The target is a DUF211 domain-containing protein from Thermofilum sp.: MPIAKIVLDVLKPRELPLTGLVERLCQLEGIEAVSADVLEVDAMTETLKLTVEGSAVDVERVVKELDSMGCALRSVDSVTARSLKAGKR

The starting design is a 76-residue minibinder: DEEEEEEYDAEITISRNKDGNYILEIIFPDEGTYYKAEAPNKEELKDYVERFKKEFKDDELVKWVYSVIELFFKFN

Here is the predicted structure of the unmutated complex.
């Protein structure tokens, strides 16, 4: 089942460059676009609205990648799936 | 040239609103058909899917909707 888009609420360490986060997620197979909006900035962390889009977004892999970078997933705010037309792909 | 068509039969979105309720939306772009449900928990959301099932008569679509619901709640 192909996931086309997810919207995540994420805490990012201040020292992790936002562009580095975005670049690493964009390298994952099935991801075509990543957008990160900084909603709040605290002394130690930044709160992000993270939008990930693609032909086949692997949500578990995205979550694992975020964790490996020291980010914390606070919630999944939205998930969008698309059923391809007959003849698939 | 052919008429413009969407690349998919259905789009399924699950989200959480600011009140903490869950919103399920199902869009069939070729037909212009739209279903929306709002529920306070996973179980009531599934009850709406059972109602939509009676209208769709498409068991595979229903399985996909349930799978998206399970995925969404796996991380929440």
């Amino acid at each position: 089942m192909p996931i086309a888009k997810i919207v995540l609420d994420v805490l990012k360490p201040r020292e992790l460059p936002l562009t580095g986060l975005v670049e690493r997620l964009c390298q994952l197979e099935g991801i075509e676009a990543v957008s990160a909006d900084v909603l709040e900035v605290d002394a130690m962390t930044e709160t992000l609205k993270l939008t990930v889009e693609g032909s086949a977004v692997d949500v578990e892999r995205v979550v694992k990648e975020l964790d490996s970078m020291g980010c914390a997933l606070r919630s999944v705010d939205s998930v969008t799936a698309r059923s391809l037309k007959a003849g698939k792909r | 040239d052919e008429e413009e068509e969407e690349e998919y039969d259905a789009e399924i979105t699950i989200s959480r609103n600011k009140d903490g309720n869950y919103i399920l939306e199902i869009i069939f772009p070729d037909e212009g058909t739209y279903y929306k449900a709002e529920a306070p928990n996973k179980e009531e959301l599934k009850d709406y899917v059972e109602r939509f099932k009676k209208e769709f008569k498409d068991d595979e679509l229903v399985k996909w909707v349930y799978s998206v619901i399970e995925l969404f709640f796996k991380f929440n």

The site centres on a target strand running through Val76 to Arg82. The binder's first strand lies alongside it, with Ile12, Ile14 and Arg16 making backbone hydrogen bonds to target Ala81, Val79 and Asp77. The binder's second helix covers a neighbouring, largely hydrophobic surface formed by target Met1, Ile3, Val59, Val63, Leu73, Val76 and Val79, while its acidic N-terminal loop runs past target Ser83 and Lys85. All structures and binding effects here come from evaluating computer models, not from measurement. Each variant is built on the best design so far, the incumbent, and compared with it.

For the D9E/F72M/F75W variant, binding to the target probably persists unchanged. Binder Glu9 keeps the aspartate's contacts with target Ser83 and Lys85. On the helix, Met72 reaches target Asp77 and Ser78 as well as Val76 and Val79, and Trp75 covers the same residues as the phenylalanine. These substitutions largely preserve the chemistry, and the starting design remains the incumbent.

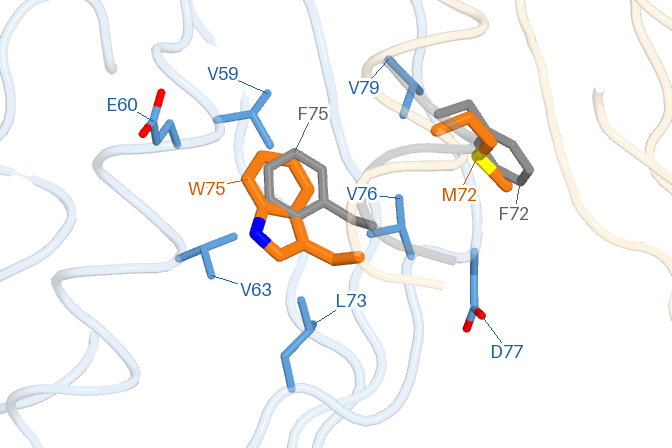
F75W and F72M near target Val59, Val63, Val76 and Val79, with old side chains gray, new ones orange and target residues blue. In every panel, a dashed line is a polar contact in that particular model; the text follows the consensus of the predictions, so the two can differ.

Scoring E7W/D9G/I14W suggests much poorer binding. Binder Trp7 settles against target Lys85 and Gly87, but Gly9 loses the backbone hydrogen bond to target Ser83, and the salt bridge from binder Asp30 to target Lys85 disappears. Trp14 keeps its strand pairing. A flexible glycine may loosen the loop, or the bulky tryptophan may disturb the strand's surroundings.

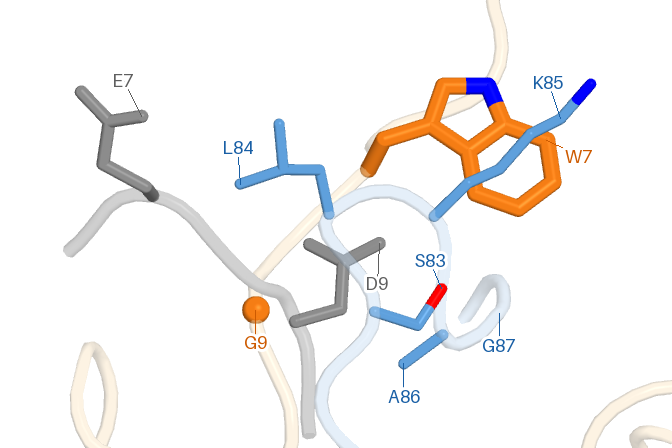
E7W and D9G beside target Ser83 to Gly87, with the old binder laid onto the new pose.

The binder with D9E/I14S/F72R is predicted to underperform the incumbent by a wide margin. Arg72 hydrogen-bonds to the backbone of target Val76, while binder Asn76 loses its own bond there. The N-terminal loop rearranges, and Glu9 only grazes target Ser83. Since D9E was tolerated before, suspicion falls on placing a charge against target Val79 while also stripping the hydrophobic side chain from position 14.

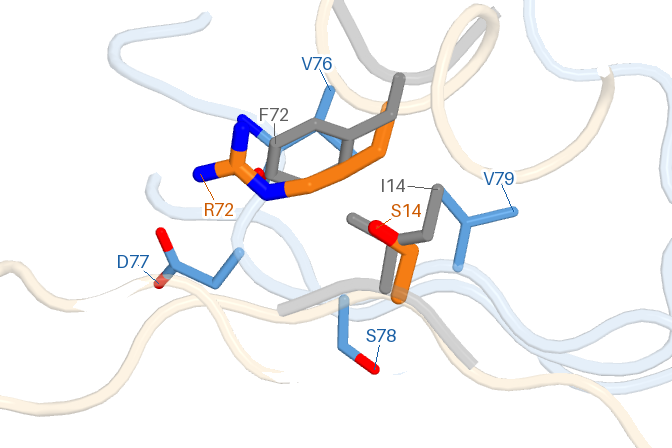
F72R and I14S alongside target Val76 to Val79.

Predicted affinity following W64N/S67W/K74H is maintained. Binder Asn64 stays against target Met1 and hydrogen-bonds to Ser83, while Trp67 spans target Met1 and Ile3. His74 gives up the lysine's salt bridge to target Glu60. Gains and losses may cancel, or these contacts may count for little; the changes are not kept.

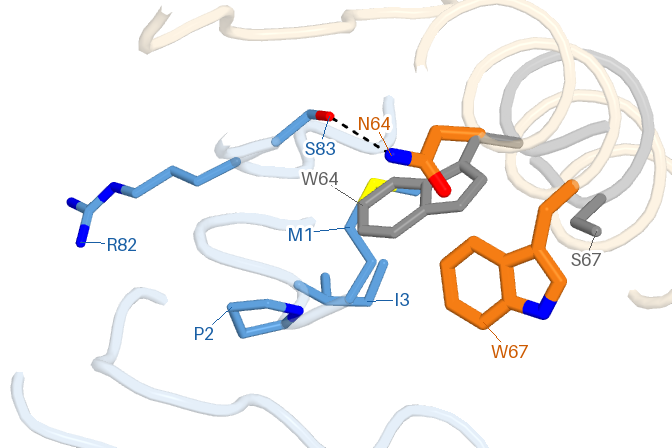
W64N and S67W near target Met1, Ile3 and Ser83.

With A10W/W64Q/F75Y, binding probably improves. Binder Ala10 offered only a backbone hydrogen bond to target Ser83; Trp10 keeps it, adds further bonding to that serine and lies across target Ala81, Arg82 and Ser83. Gln64 merely brushes the target's N-terminus, and Tyr75 retains the hydrophobic contacts with target Val59, Val63, Leu73 and Val76, though not the one with Glu60. The new surface covered by Trp10 is the most plausible source of the gain, but no variant isolates it. All three changes go into the new incumbent.

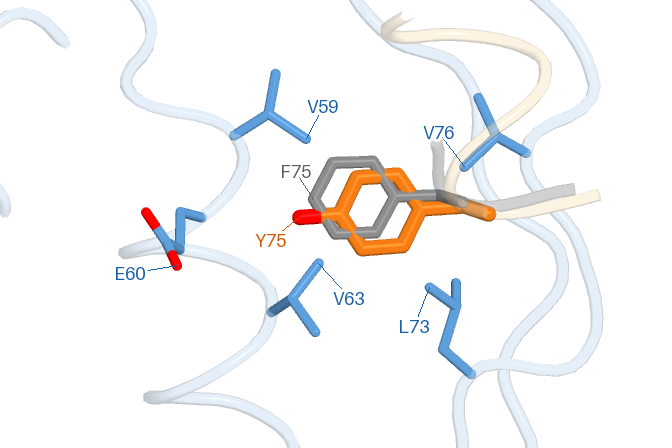
F75Y among target Val59, Glu60, Val63, Leu73 and Val76.

The models suggest unchanged binding for Y8A/P40K/S67G. Binder Ala8 still meets target Arg82 but loses Ser83, Gly67 all but leaves target Met1, and position 40 has no stable contact either way. Neither the ring at 8 nor the hydroxyl at 67 seems essential.

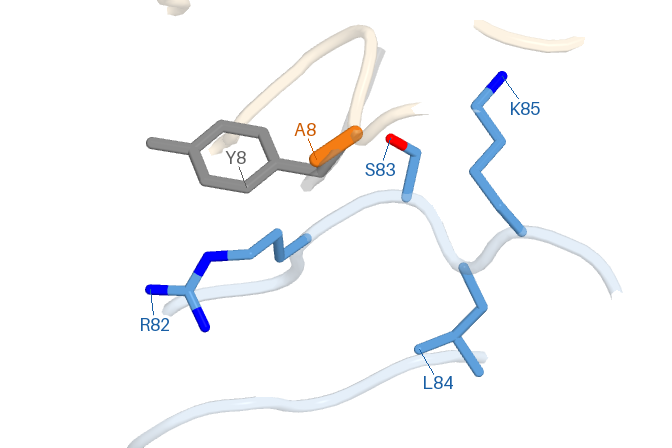
Y8A beside target Arg82 to Lys85.

The binder with E6P/E7M/I14L is expected to match the incumbent. Met7 rests against target Lys85, giving up the glutamate's backbone bond to that residue and its salt bridge to target Arg89. Pro6 loses a marginal contact, and Leu14 pairs with target Val79 as before. Charge pairs on a mobile, exposed loop often contribute little, which would fit here.

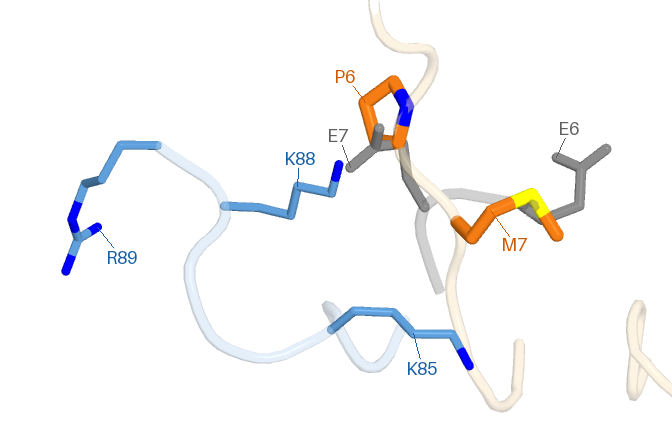
E7M and E6P near target Lys85, Lys88 and Arg89.

Computed affinity also holds steady after E5R/E6N/Q64K. Binder positions 5 and 6 lose their faint contacts with the target's basic tail. Lys64 lies against target Met1, presumably through its aliphatic stem, while binder Leu71 loses that contact. Removing these two acids has no evident net cost.

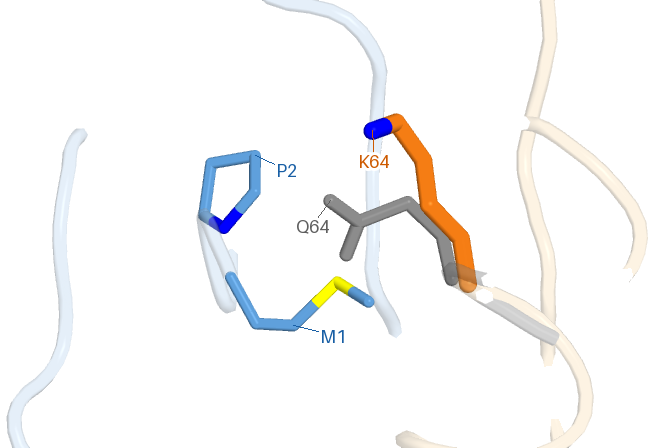
Q64K next to target Met1 and Pro2.

For I14T/F72Q/K74H, binding probably stays as it is. Binder Thr14 keeps the strand pairing and adds a hydrogen bond involving target Ser78. Gln72 exchanges the ring's hydrophobic contacts for a bond to the backbone of target Val76, while binder Leu71 extends to target Val79, perhaps compensating. His74 drops an already faint contact with target Glu60. Position 72 can evidently accommodate a neutral polar residue in this setting.

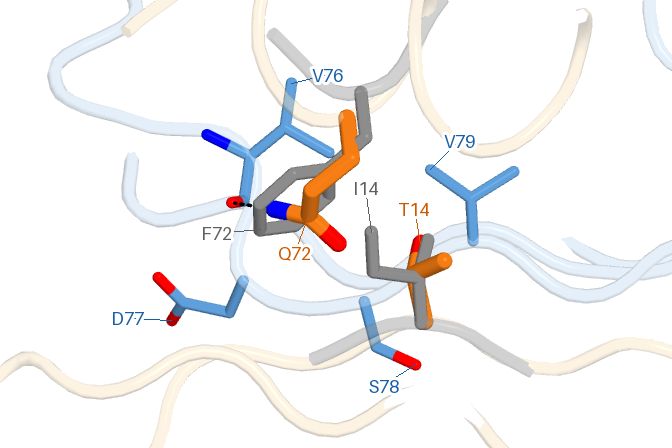
F72Q and I14T alongside target Val76 to Val79.

Scoring I14L/D30A/V68R points to far weaker binding. Binder Val68 sat against target Met1 and Val79; Arg68 instead bonds to the Met1 backbone and reaches target Ile3 and Ala81, while binder Trp10 loses target Ala81 and Arg82. Ala30 removes the salt bridge to target Lys85. With I14L already tolerated, the likeliest explanation is a long, charged side chain crowding a hydrophobic spot, although D30A is not separated from it.

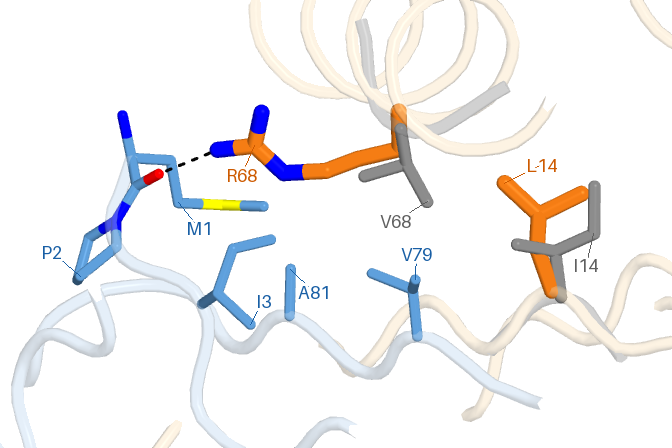
V68R and I14L near target Met1, Ile3, Val79 and Ala81.

The binder with V68P/Y75L/N76T is predicted to fall short of the incumbent. Leu75 retains only target Val59 from the patch the tyrosine covered, and Thr76 loses the asparagine's hydrogen bond to the backbone of target Val76. Pro68 trades target Val79 for Ala81 and may distort the binder helix, since proline lacks a backbone amide hydrogen. Any of these could loosen the helix's hold.

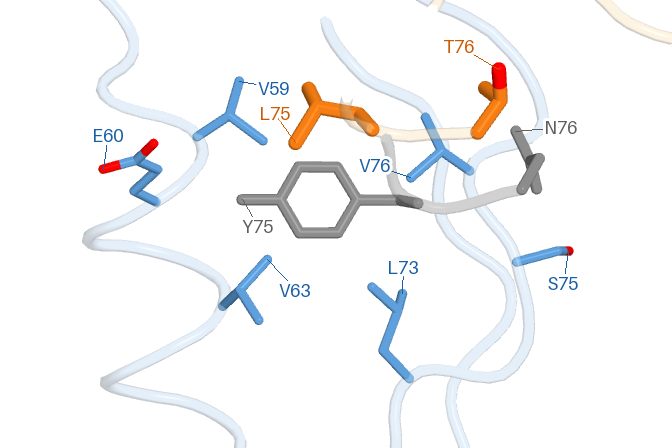
Y75L and N76T near target Val59, Val63, Leu73 and Val76.

Modelled affinity following E4Q/E5Y/I14V is maintained. Neither Gln4 nor Tyr5 engages the target, and Val14, β-branched like isoleucine and well suited to a strand, preserves the backbone bond to target Val79. Binder Trp10 slips off target Ala81 without an apparent penalty.

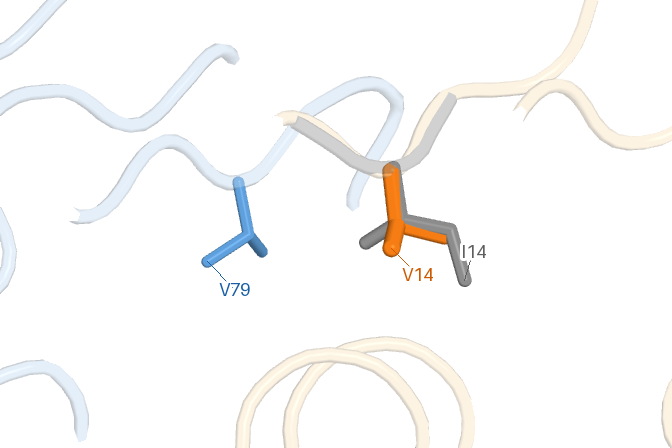
I14V opposite target Val79.

For E5W/I14A/Q64I, binding again probably persists unchanged. Binder Trp5 finds no stable partner, and Ile64 makes firmer contact with target Met1 than the glutamine did. Even Ala14 keeps the pairing with target Val79, so this position seems to serve the interface through its backbone. Small size alone is therefore unlikely to explain the earlier result with Ser14.

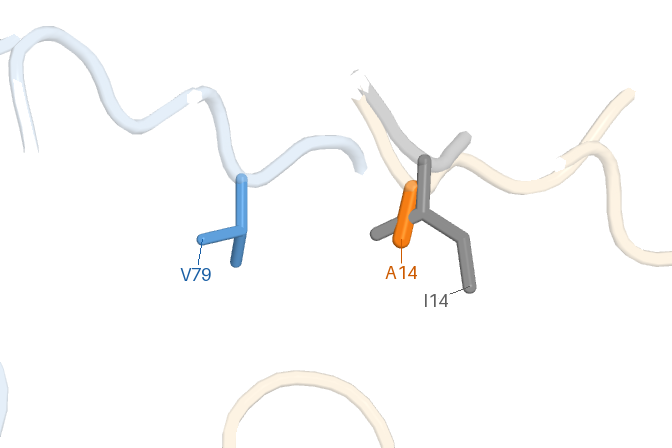
I14A opposite target Val79.

The calculations suggest poorer binding with Y8Q/L71F/F72Y. Binder Phe71 adds target Val79 to the leucine's contacts, and Tyr72 adds a hydrogen bond to the backbone of target Val76. However, Gln8 leaves target Arg82, and backbone bonds from binder Glu7 to target Lys85 and from binder Arg16 to target Asp77 are lost. Extra bulk on the helix may pry at the strand pairing, outweighing the local gains.

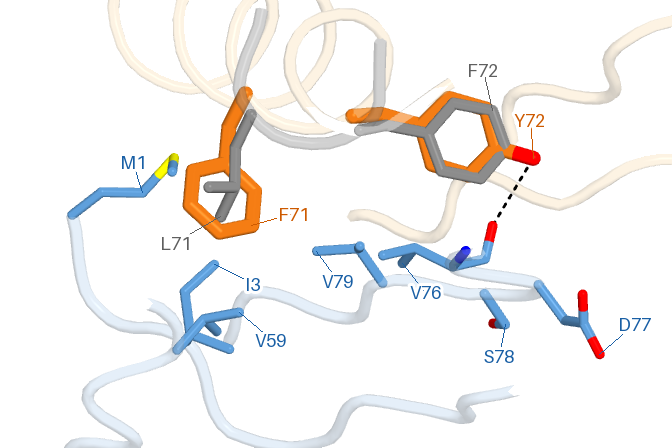
L71F and F72Y near target Ile3, Val59, Val76 and Val79.

The binder with D9Q/I12G/S15N is expected to underperform the incumbent. Neutral Gln9 keeps the backbone pairing with target Ser83 but loses the aspartate's salt bridge to target Lys85. Gly12 and Asn15 retain their contacts with target Ala81 and Ser78, yet binder Trp10 comes away from Ala81 and Arg82. Glycine is a poor strand former, so a less stable binding edge may contribute alongside the lost charge.

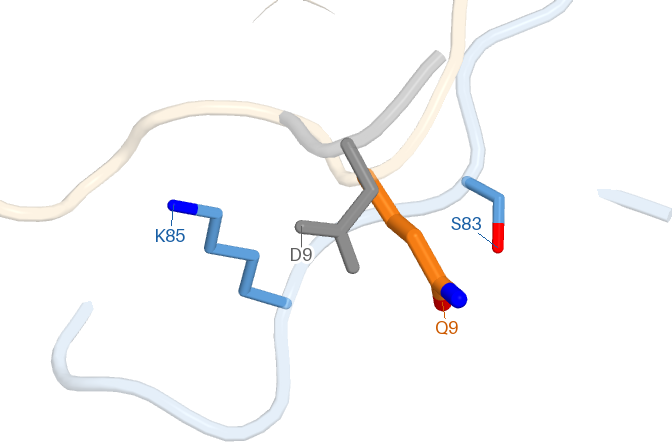
D9Q beside target Ser83 and Lys85.

Predicted affinity is preserved following E6P/E7F/E11D. Binder Phe7 replaces the salt bridge to target Arg89 with contacts to Leu84 and Lys88, and Pro6 gains a backbone hydrogen bond with target Lys85. The shorter Asp11 no longer lies against target Thr80 and Arg82 but still forms the salt bridge with the arginine, which may be sufficient.

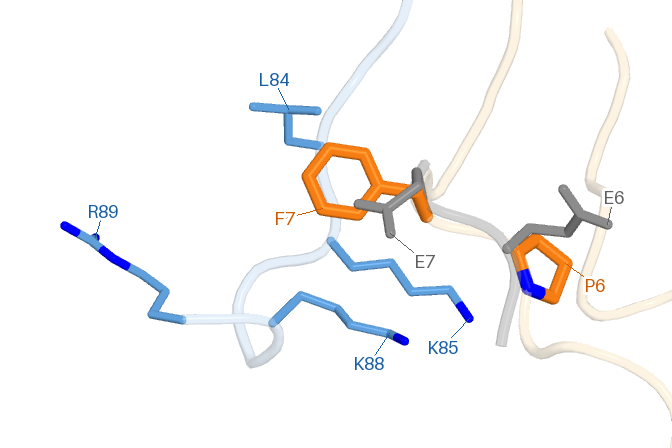
E7F and E6P near target Leu84, Lys85, Lys88 and Arg89.

For the E11D/S67D/L71Q variant, binding probably deteriorates. Binder Asp11 again keeps its salt bridge to target Arg82. Gln71, however, loses the leucine's contacts with target Met1 and Ile3 and scarcely reaches Val59, while Asp67 withdraws from Met1. Binder Trp10 also loses target Ala81 and Arg82. As E11D was tolerated before, the likely cost is presenting an amide and a charge to this hydrophobic surface.

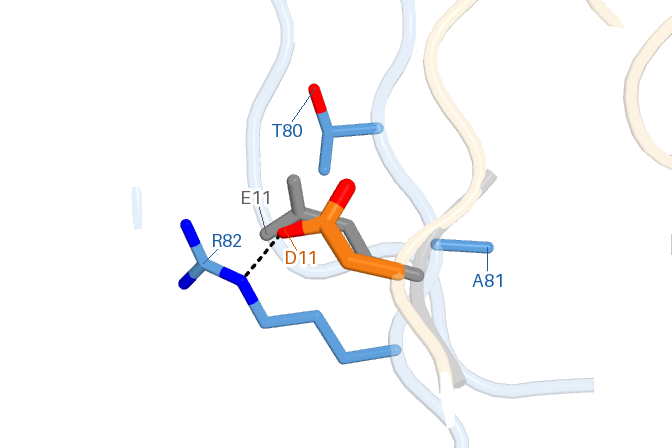
E11D opposite target Thr80, Ala81 and Arg82.

Scoring E7N/D30K/Q64M suggests better binding. Binder Met64 lies against target Met1 and Pro2, which the glutamine only brushed. Asn7 rests against target Lys85 without the former backbone bond or the salt bridge to Arg89, and Lys30 loses the salt bridge to Lys85. The flexible, nonpolar methionine may suit the target's N-terminus, but Ile64 brought no gain in its own variant, and the contacts do not fully explain the result. All three changes are kept.

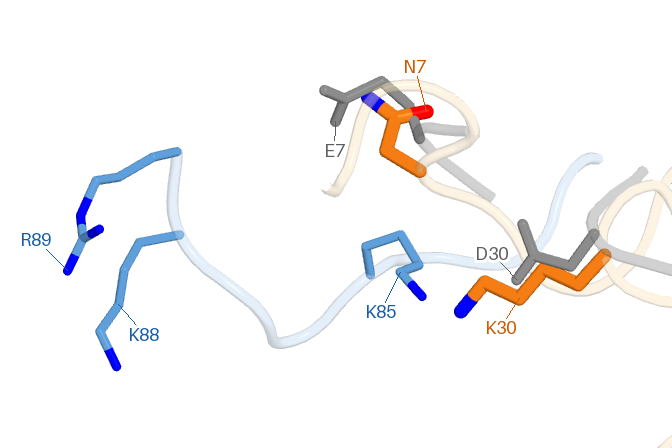
E7N and D30K near target Lys85, Lys88 and Arg89.

That variant is the best design overall, with a confidently modelled interface and better predicted binding than the start. It carries E7N/A10W/D30K/W64M/F75Y.

Its sequence is: DEEEEENYDWEITISRNKDGNYILEIIFPKEGTYYKAEAPNKEELKDYVERFKKEFKDDELVKMVYSVIELFFKYN

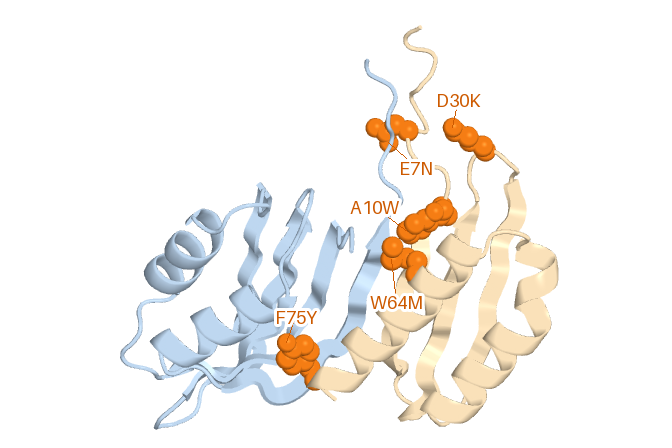
The final complex, with the target pale blue, the binder pale orange and side chains that differ from the start shown as orange spheres.

The predictions favor a binder that pairs a strand with this target and covers the adjacent hydrophobic surface with a helix. Binder positions 10, 12, 14 and 16 supply backbone bonds to target Ser83, Ala81, Val79 and Asp77. The preferred side chains along this stretch are aspartate at 9, tryptophan at 10, an acid at 11 facing target Arg82, and isoleucine at 12. Position 14 accepts small or medium aliphatic residues and threonine.

On the binder helix, the models favor methionine at 64, valine at 68 and leucine at 71 toward the target's N-terminal residues, and an aromatic ring at 75 over target Val59, Val63, Leu73 and Val76. Position 72 takes phenylalanine, methionine or glutamine, and Asn76 usefully reaches the target backbone. Binder positions 4 to 7 are permissive, and the salt bridges from positions 7, 30 and 74 appear dispensable.

The changes to avoid, each inferred from variants with several substitutions, are glycine at 9 or 12, tryptophan or serine at 14, charges at 67, 68 or 72, proline at 68, a polar or bulkier residue at 71, and loss of the ring at 75.